Design review of a minibinder against a pyridoxamine 5'-phosphate oxidase family protein

The target was a pyridoxamine 5'-phosphate oxidase family protein from Hyphomicrobiales, possibly a single domain of it. The site combined a patch of strands with neighboring loops and short helical stretches, and the binder was a 94-residue minibinder.

Target sequence: MIVRELSKAECLAALSANRVAKLACARDNRPYVVPLFYAYADGWAYAFTMPGRKLDTMRTNPAVALLVEEATAGGWRSVVAEGPFEELPDRIGFKHQREHAWALLSRHADWWEPGALKPVRPPISDQSRHVFFRIHIETTSGREGVPE

Starting binder sequence: SPEEAAEVRAEFERQAAAFRAEMAELARGVLDEEELEEVLEEAREDLEIFYERFYGGPYGSMSAEEFLELLEKRIEEYKRGFEEYLEEERRRRQ

Modelled complex:
């Protein structure tokens, strides 16, 4: 197995081709890592979440990372992307971006199982607390293992 | 640097003021004074959070140039959402 570094273009291609990442966030020097469904477009990773620890953490400290892993023929790829969290709240100035996030997530969401935590089509029911957000992808680094 | 940060803050203030004026003009005849003030206050708060998250706050890491470019795009995004909202409100109030 030979390990090489991925180019920026290869990292962005991997982000574009995948829909699940491991989200890393932290508060008070305490890390928290969870799965995240996302869609990448034009420098941003779009996602949603329910209220809870990850959202509280990102609201306090917007510096986050995404880890994307791929199995390849006889090998693997991994990409780490980093940048700040930006919430897309239910406000006038964010309406366009929330609808954009929904469209991106829905277009790439055929892998979602019925009854899984998937985004609800706007308008969200008055009992839904889905919070849309995006991450500005400022840095990437990646590695690939290939057969000898 | 402190000088660069002061320049970025000044440019942020200029763009926020211009955006506020534009929103007020677009809302003429659609929103009353109280509604407009509420929207403008909310927009200002949102822009301030954006400034803190990407540049001026403890976790802001962007260069001045990158931040100002991103700010311009964020303001355009907000403007498009506001225009769509106003068009919907015109139709509802007729």
């Amino acid at each position: 197995m030979i390990v090489r570094e991925l180019s920026k273009a290869e990292c962005l291609a991997a982000l574009s081709a995948n829909r699940v990442a491991k989200l890393a966030c932290a508060r008070d020097n305490r890390p928290y890592v969870v799965p995240l469904f996302y869609a990448y477009a034009d420098g941003w990773a779009y996602a949603f979440t329910m209220p809870g620890r990850k959202l509280d953490t990102m609201r306090t400290n917007p510096a986050v990372a995404l880890l994307v892993e791929e199995a390849t023929a006889g090998g693997w790829r991994s990409v780490v992307a980093e940048g700040p969290f930006e919430e897309l709240p239910d406000r006038i100035g964010f309406k366009h971006q929330r609808e954009h996030a929904w469209a991106l997530l829905s277009r790439h969401a055929d892998w979602w199982e019925p009854g899984a935590l998937k985004p609800v089509r706007p308008p969200i029911s008055d009992q839904s607390r889905h919070v849309f957000f995006r991450i500005h992808i400022e840095t990437t680094s990646g590695r690939e293992g290939v057969p000898e | 640097s402190p000088e660069e940060a002061a320049e970025v803050r000044a440019e942020f203030e200029r763009q926020a003021a211009a955006f506020r004026a534009e929103m007020a003009e677009l809302a003429r005849g659609v929103l009353d004074e109280e509604e407009l003030e509420e929207v403008l206050e909310e927009a200002r708060e949102d822009l301030e959070i954006f400034y803190e998250r990407f540049y001026g706050g403890p976790y802001g890491s962007m260069s001045a140039e990158e931040f100002l470019e991103l700010l311009e795009k964020r303001i355009e995004e907000y403007k498009r959402g506001f225009e769509e909202y106003l068009e919907e409100e015109r139709r509802r109030r007729q």

The target's strands presented Trp44, Pro84, Glu86, Arg134, His136 and Glu138, flanked by Pro62 and a stretch running from Arg91 to Gln97. The binder met this surface with its second and third helices and the loop between them. Nothing was assayed; all structures and effects on binding were model predictions. A script chose the binder mutations, and each variant was compared with the baseline, the best design up to that point.

The first variant combined E42V in the second helix with E77R in the third. The binder's Glu42 had formed a salt bridge with the target's Arg91, while Glu77 had paired with Arg134 and hydrogen-bonded to Gln97. The predicted outcome was a large loss of affinity. No reliable bound arrangement emerged. Removing two acids that faced arginines probably contributed, although their effects could not be separated.

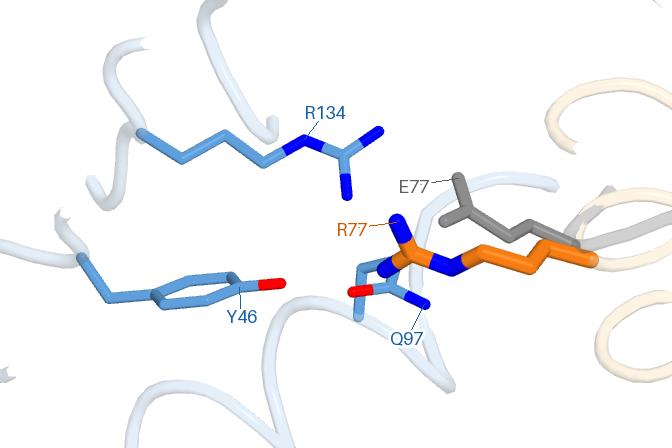
E77R is overlaid on the earlier design's pose near Tyr46, Gln97 and Arg134, with the old side chain gray, the new one orange and target residues blue. Only one of the repeated predictions is pictured each time, with dashes for its possible hydrogen bonds; the description keeps to bonds found in a majority of the models.

Next came E66R and L70I in the third helix. Glu66 had made no lasting target contact, and Leu70 had rested on the target's Trp44. In our computational screen, the pair was predicted to strengthen binding. Arg66 formed a salt bridge with the target's Glu138, which lost its hydrogen bond to the binder's Ser61, and Ile70 reached both Trp44 and His136. Better charge matching and broader packing could each have helped. Both mutations entered the baseline.

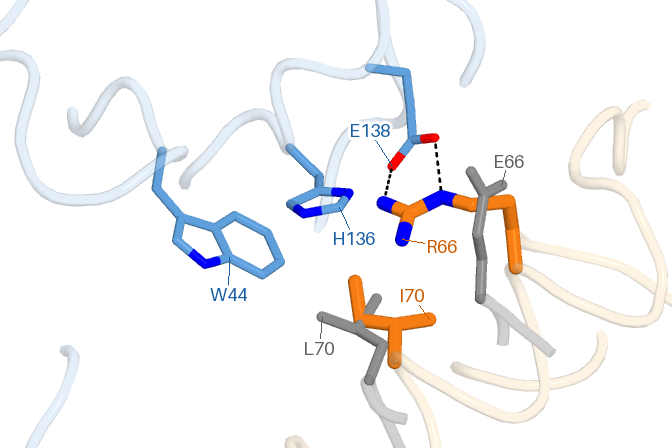
L70I and E66R are shown with the target's Trp44, His136 and Glu138.

G81N added a side chain to the third helix, where glycine had only grazed the target's Gly93 and His96. The predicted binding call against the target was a large gain. Asn81 packed against both residues and hydrogen-bonded to their backbones and to Gln97. Nearby, the binder's Glu45 gained a salt bridge with Arg91. A small amide can both donate and accept hydrogen bonds, which probably suited this exposed backbone. G81N was carried forward.

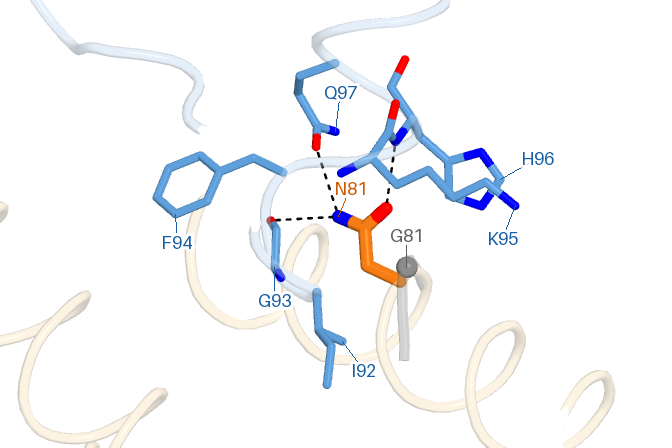
G81N is shown beside the target's stretch from Ile92 to Gln97.

E42Q and E77D neutralized one acid and shortened another. Glu42 had contacted the target's Arg91 and the Ile92 backbone, and Glu77 had touched Gln97 and paired with Arg134. Note on this pair: predicted binding went down. Gln42 kept only its packing on Arg91, while Asp77 retained Gln97 but lost the salt bridge. Aspartate may have been too short, though the lost hydrogen bonds at position 42 could also have mattered. The baseline stood.

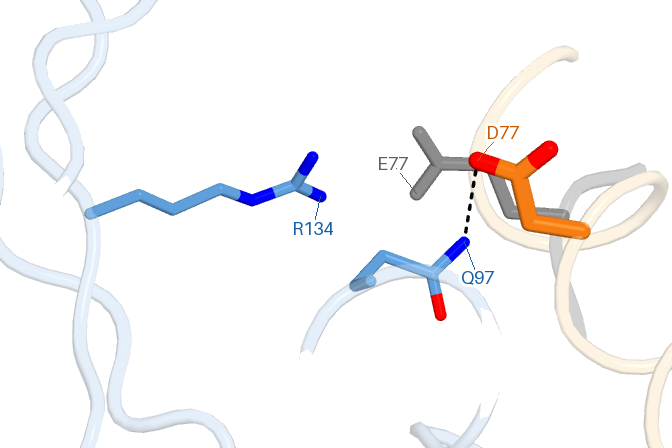
E77D is shown with the target's Gln97 and Arg134.

F50Y in the second helix came with M62T in the connecting loop. Phe50 had lain against the target's Glu86, and Met62 against Pro84 and Glu138. The expected result was a steep drop in affinity. Tyr50 hydrogen-bonded to Glu86 and touched Phe94, but Thr62 made no stable contact. A new hydrogen bond apparently could not offset lost packing, although either mutation might have been responsible.

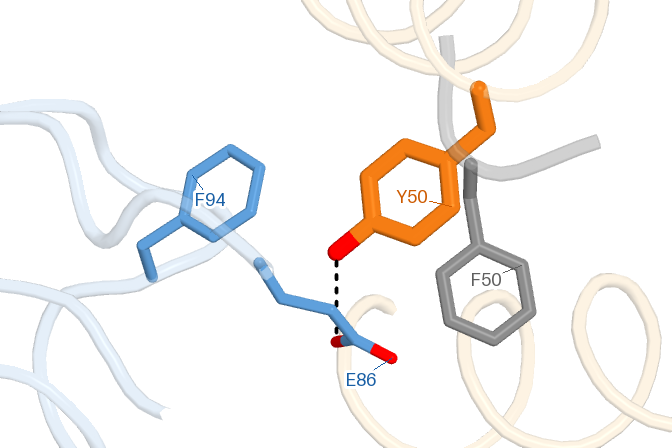
F50Y is shown with the target's Glu86 and Phe94.

R53H and F54I altered neighbors in the second helix. Arg53 had touched the target's Pro62 and Phe85, close to the like-charged Arg59, while Phe54 had spanned Trp44, Pro84, Glu86 and His136. The screen predicted that these mutations would weaken binding. His53 kept only Pro62, and Ile54 only Pro84. Isoleucine probably could not cover the surface that the flat aromatic ring had.

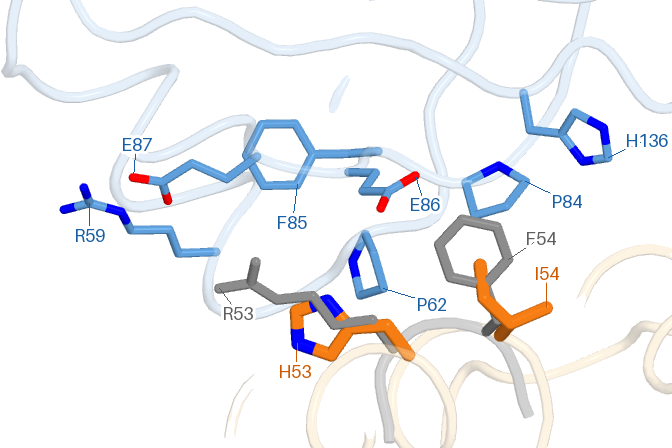
R53H and F54I are shown among target residues including Pro62, Pro84, Phe85, Glu86 and His136.

R66F replaced the arginine that had paired with the target's Glu138. The computed call for binding was a loss. Phe66 packed on His136 and Glu138, and the binder's Phe54 lost touch with His136. As a lone mutation, it suggested that a positive charge served this position better than nonpolar bulk.

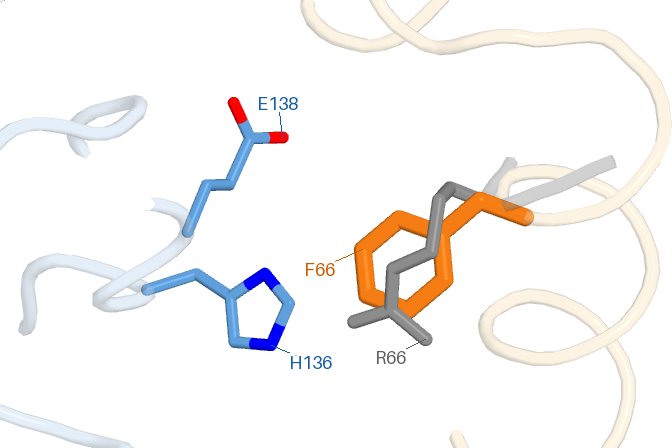
R66F is shown with the target's His136 and Glu138.

E42D and N81S shortened two side chains. Glu42 had engaged the target's Arg91 and Ile92, and Asn81 had bonded to Gly93, His96 and Gln97. Note on these two: predicted binding fell sharply. Asp42 formed a salt bridge with Arg91 but lost Ile92, while Ser81 kept just the His96 backbone bond and packing on Gly93. Given the earlier result for G81N alone, the thinner network at position 81 was the likelier cause.

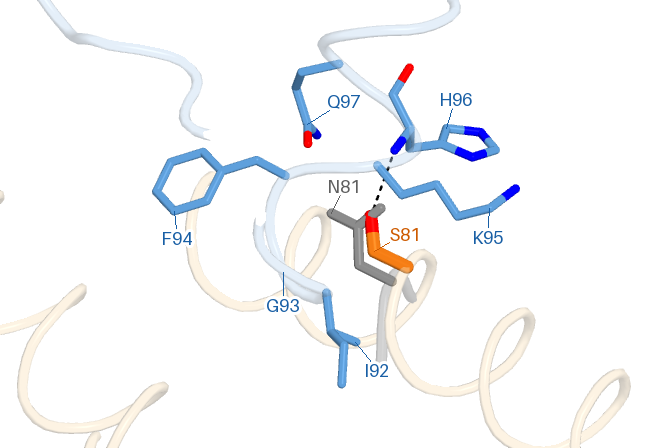
N81S is shown beside the target's stretch from Ile92 to Gln97.

Y59H was paired with E77V. Tyr59, in the binder's loop, had covered the target's Thr60, Asn61 and Pro62, and Glu77 had contacted Gln97 and Arg134. The predicted outcome was much lower affinity. The binder could not be placed with confidence. Valine cannot form a salt bridge and histidine offers a smaller ring, so both changes were plausible causes.

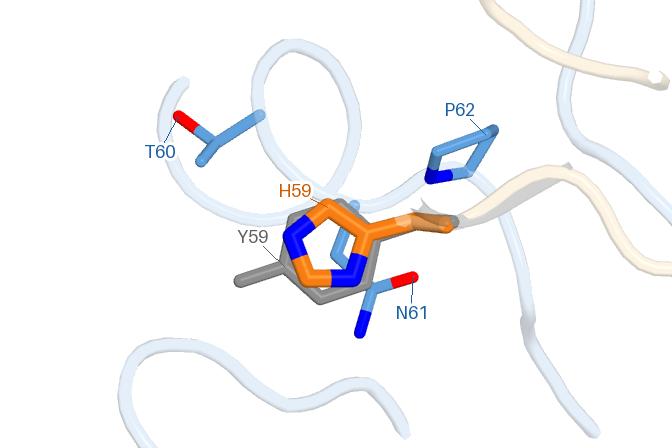
Y59H is overlaid on the earlier design's pose beside the target's Thr60, Asn61 and Pro62.

R74Y and E77Y put two aromatic rings on the third helix. Arg74 had paired with the target's Glu86, bonded to the Gly93 backbone and touched Phe94, while Glu77 had paired with Arg134. In the screen, this variant was predicted to weaken binding greatly. It yielded no dependable pose, probably because bulky neutral rings could not replace two complementary charges.

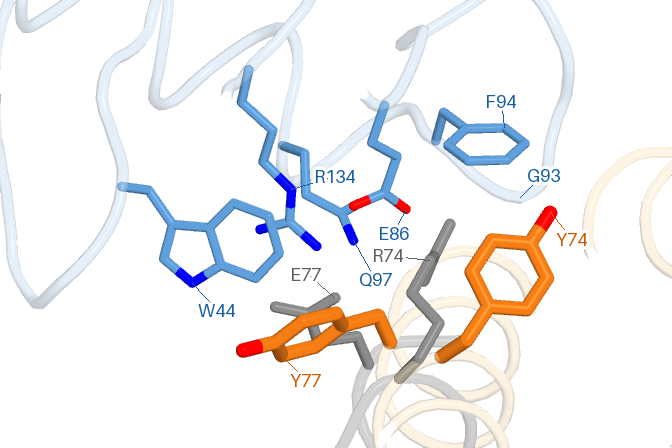
R74Y and E77Y are shown with target residues including Glu86, Gly93, Phe94, Gln97 and Arg134.

I70N and Y78Q introduced amides into the same helix. Ile70 had packed on the target's Trp44 and His136, and Tyr78 on Gly93. The modelled binding call was a large loss. Gln78 still touched Gly93, but Asn70 had no persistent partner, and the binder's Phe54 lost Trp44. A small polar group seemed poorly suited to the aromatic patch, though Y78Q may have shared the cost.

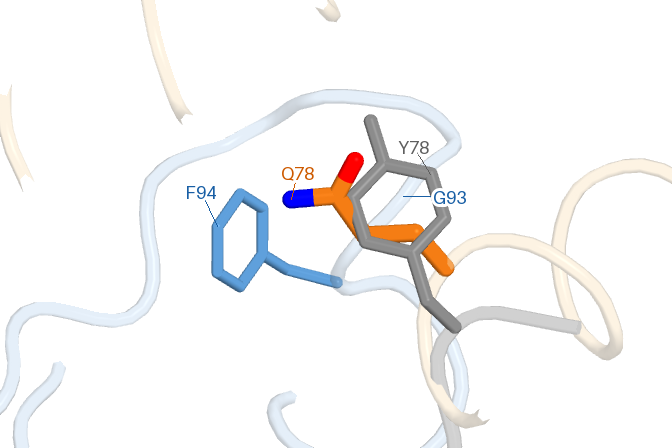
Y78Q is shown with the target's Gly93 and Phe94.

V39L and I70M exchanged one nonpolar residue for another at two positions. Val39, in the second helix, had touched the target's Ile92, and Ile70 had touched Trp44 and His136. Note on this variant: expected binding went far down. Both replacements kept those partners, so their own contacts did not explain the result. Elsewhere, the binder's Glu42, Glu45 and Asp46 each lost a contact with Arg91 or Ile92, possibly reflecting a shift of the second helix.

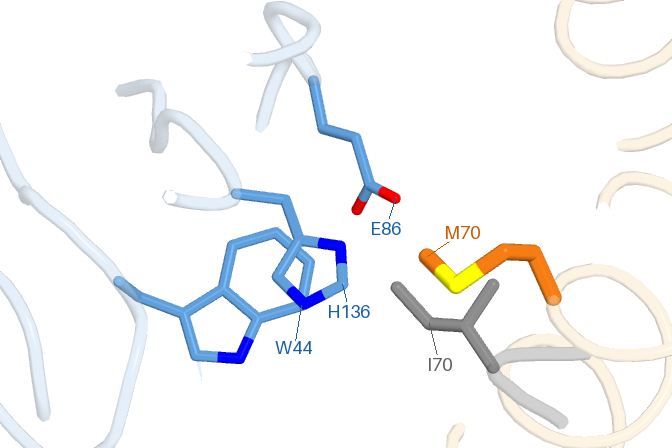
I70M is shown with the target's Trp44, Glu86 and His136.

E77K reversed the charge of the glutamate that had packed on the target's Gln97 and paired with Arg134. The predicted outcome was a severe loss of affinity. No convincing complex was obtained. This mutation isolated position 77, and the likely explanation was that an attraction to Arg134 had become a repulsion.

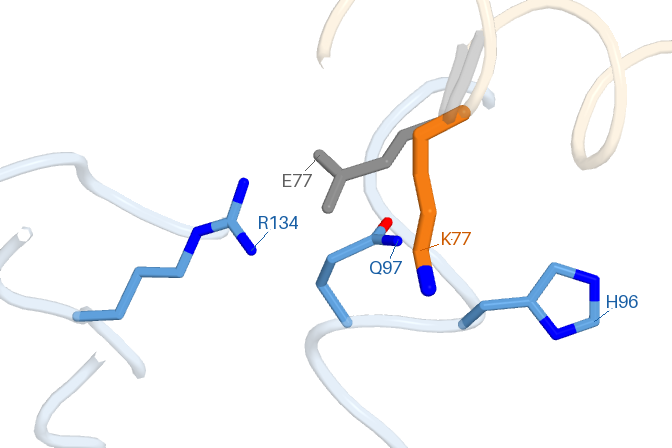
E77K is overlaid on the earlier design's pose near the target's His96, Gln97 and Arg134.

M62L in the loop came with E84D in the third helix. Met62 had packed on the target's Pro84 and Glu138, while Glu84 had paired with Lys95 and hydrogen-bonded to His96. Our screen predicted that the pair would strengthen binding. Leu62 kept both partners, and Asp84 gave up Lys95 but added packing to its bond with His96. The binder's Ile70 lost Trp44. The contacts offered no clear explanation, though less flexible side chains may have helped. Both mutations joined the baseline.

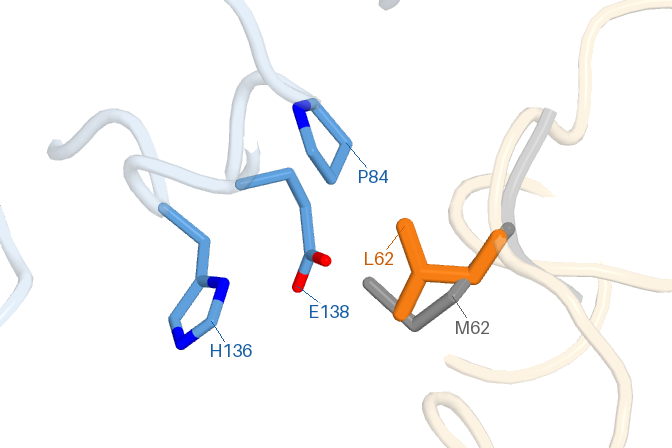
M62L is shown with the target's Pro84, His136 and Glu138.

E77L was combined with the reversion D84E. Glu77 had contacted the target's Gln97 and Arg134, and Asp84 had engaged His96. The call for predicted binding was a large loss. Glu84 preserved the His96 contacts, whereas Leu77 merely brushed Gln97. The missing salt bridge to Arg134 was the likelier cause, consistent with the other replacements of Glu77.

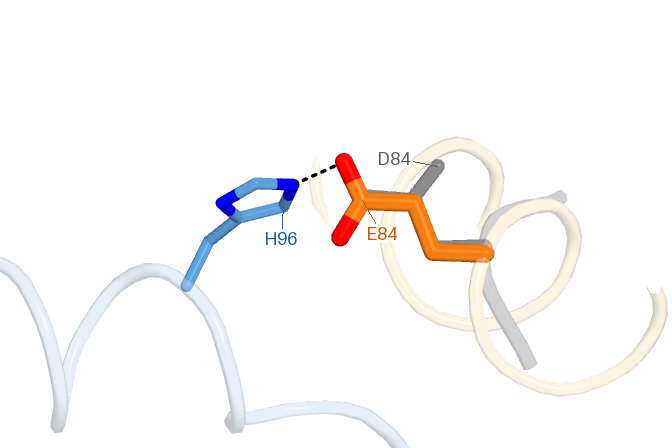
D84E is shown with the target's His96.

F54L was also tried with D84E. Phe54 had covered the target's Trp44, Pro84, Glu86 and His136, and Asp84 had bonded to His96. Note on this combination: computed binding went down. Leu54 touched only Pro62 and Pro84, Glu84 scarcely reached His96, and the binder's Leu62 lost both partners. Leucine, like isoleucine, seemed a poor substitute for the ring, although undoing E84D may have contributed.

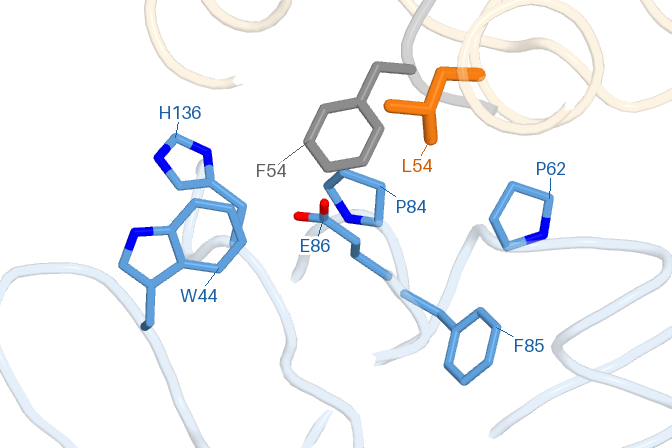
F54L is shown with target residues including Trp44, Pro62, Pro84, Glu86 and His136.

E42K and R53N changed two charges on the second helix. Glu42 had contacted the target's Arg91 and Ile92, and Arg53 had packed on Pro62 and Phe85. The predicted outcome was essentially no change in affinity. Lys42 kept its packing and backbone bond with Arg91 despite the like charge, and Asn53 kept Pro62. Neither original charge appeared essential, unless the effects cancelled. The baseline was retained.

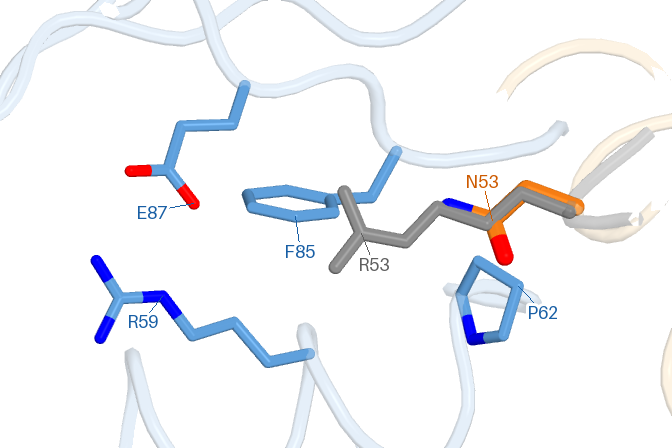
R53N is shown with the target's Arg59, Pro62, Phe85 and Glu87.

The best design overall carried M62L, E66R, L70I, G81N and E84D. It was predicted to bind far better than the starting design, with a confidently modelled interface.

Final binder sequence: SPEEAAEVRAEFERQAAAFRAEMAELARGVLDEEELEEVLEEAREDLEIFYERFYGGPYGSLSAERFLEILEKRIEEYKRNFEDYLEEERRRRQ

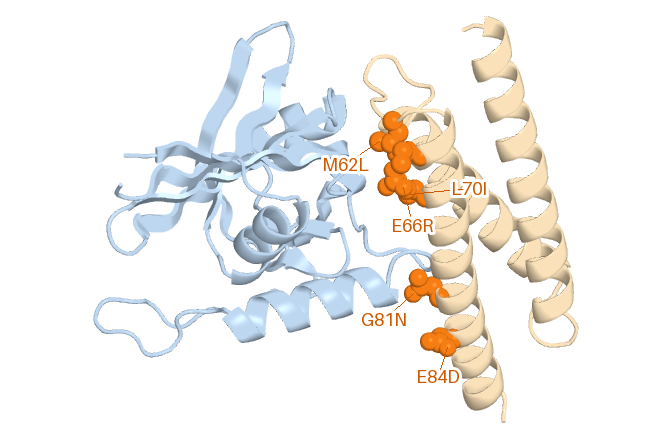
The final complex is shown with the target pale blue, the binder pale orange and side chains that differ from the start as orange spheres.

The predictions most clearly favored three binder residues: Asn81 for the target's backbone around Gly93 and His96, Glu77 for Arg134, and Arg66 for Glu138. With less certainty, since the mutations came in pairs, they favored an aromatic ring at 54 across Trp44, Pro84 and His136, branched nonpolar residues at 62 and 70, Arg74 opposite Glu86, and Asp84 against His96. Positions 42 and 53 appeared more tolerant. The predictions argued against replacing Glu77, above all with a positive charge, and against shrinking Asn81 or Phe54, trading Arg66 for a nonpolar ring, or placing small polar residues at 62 and 70.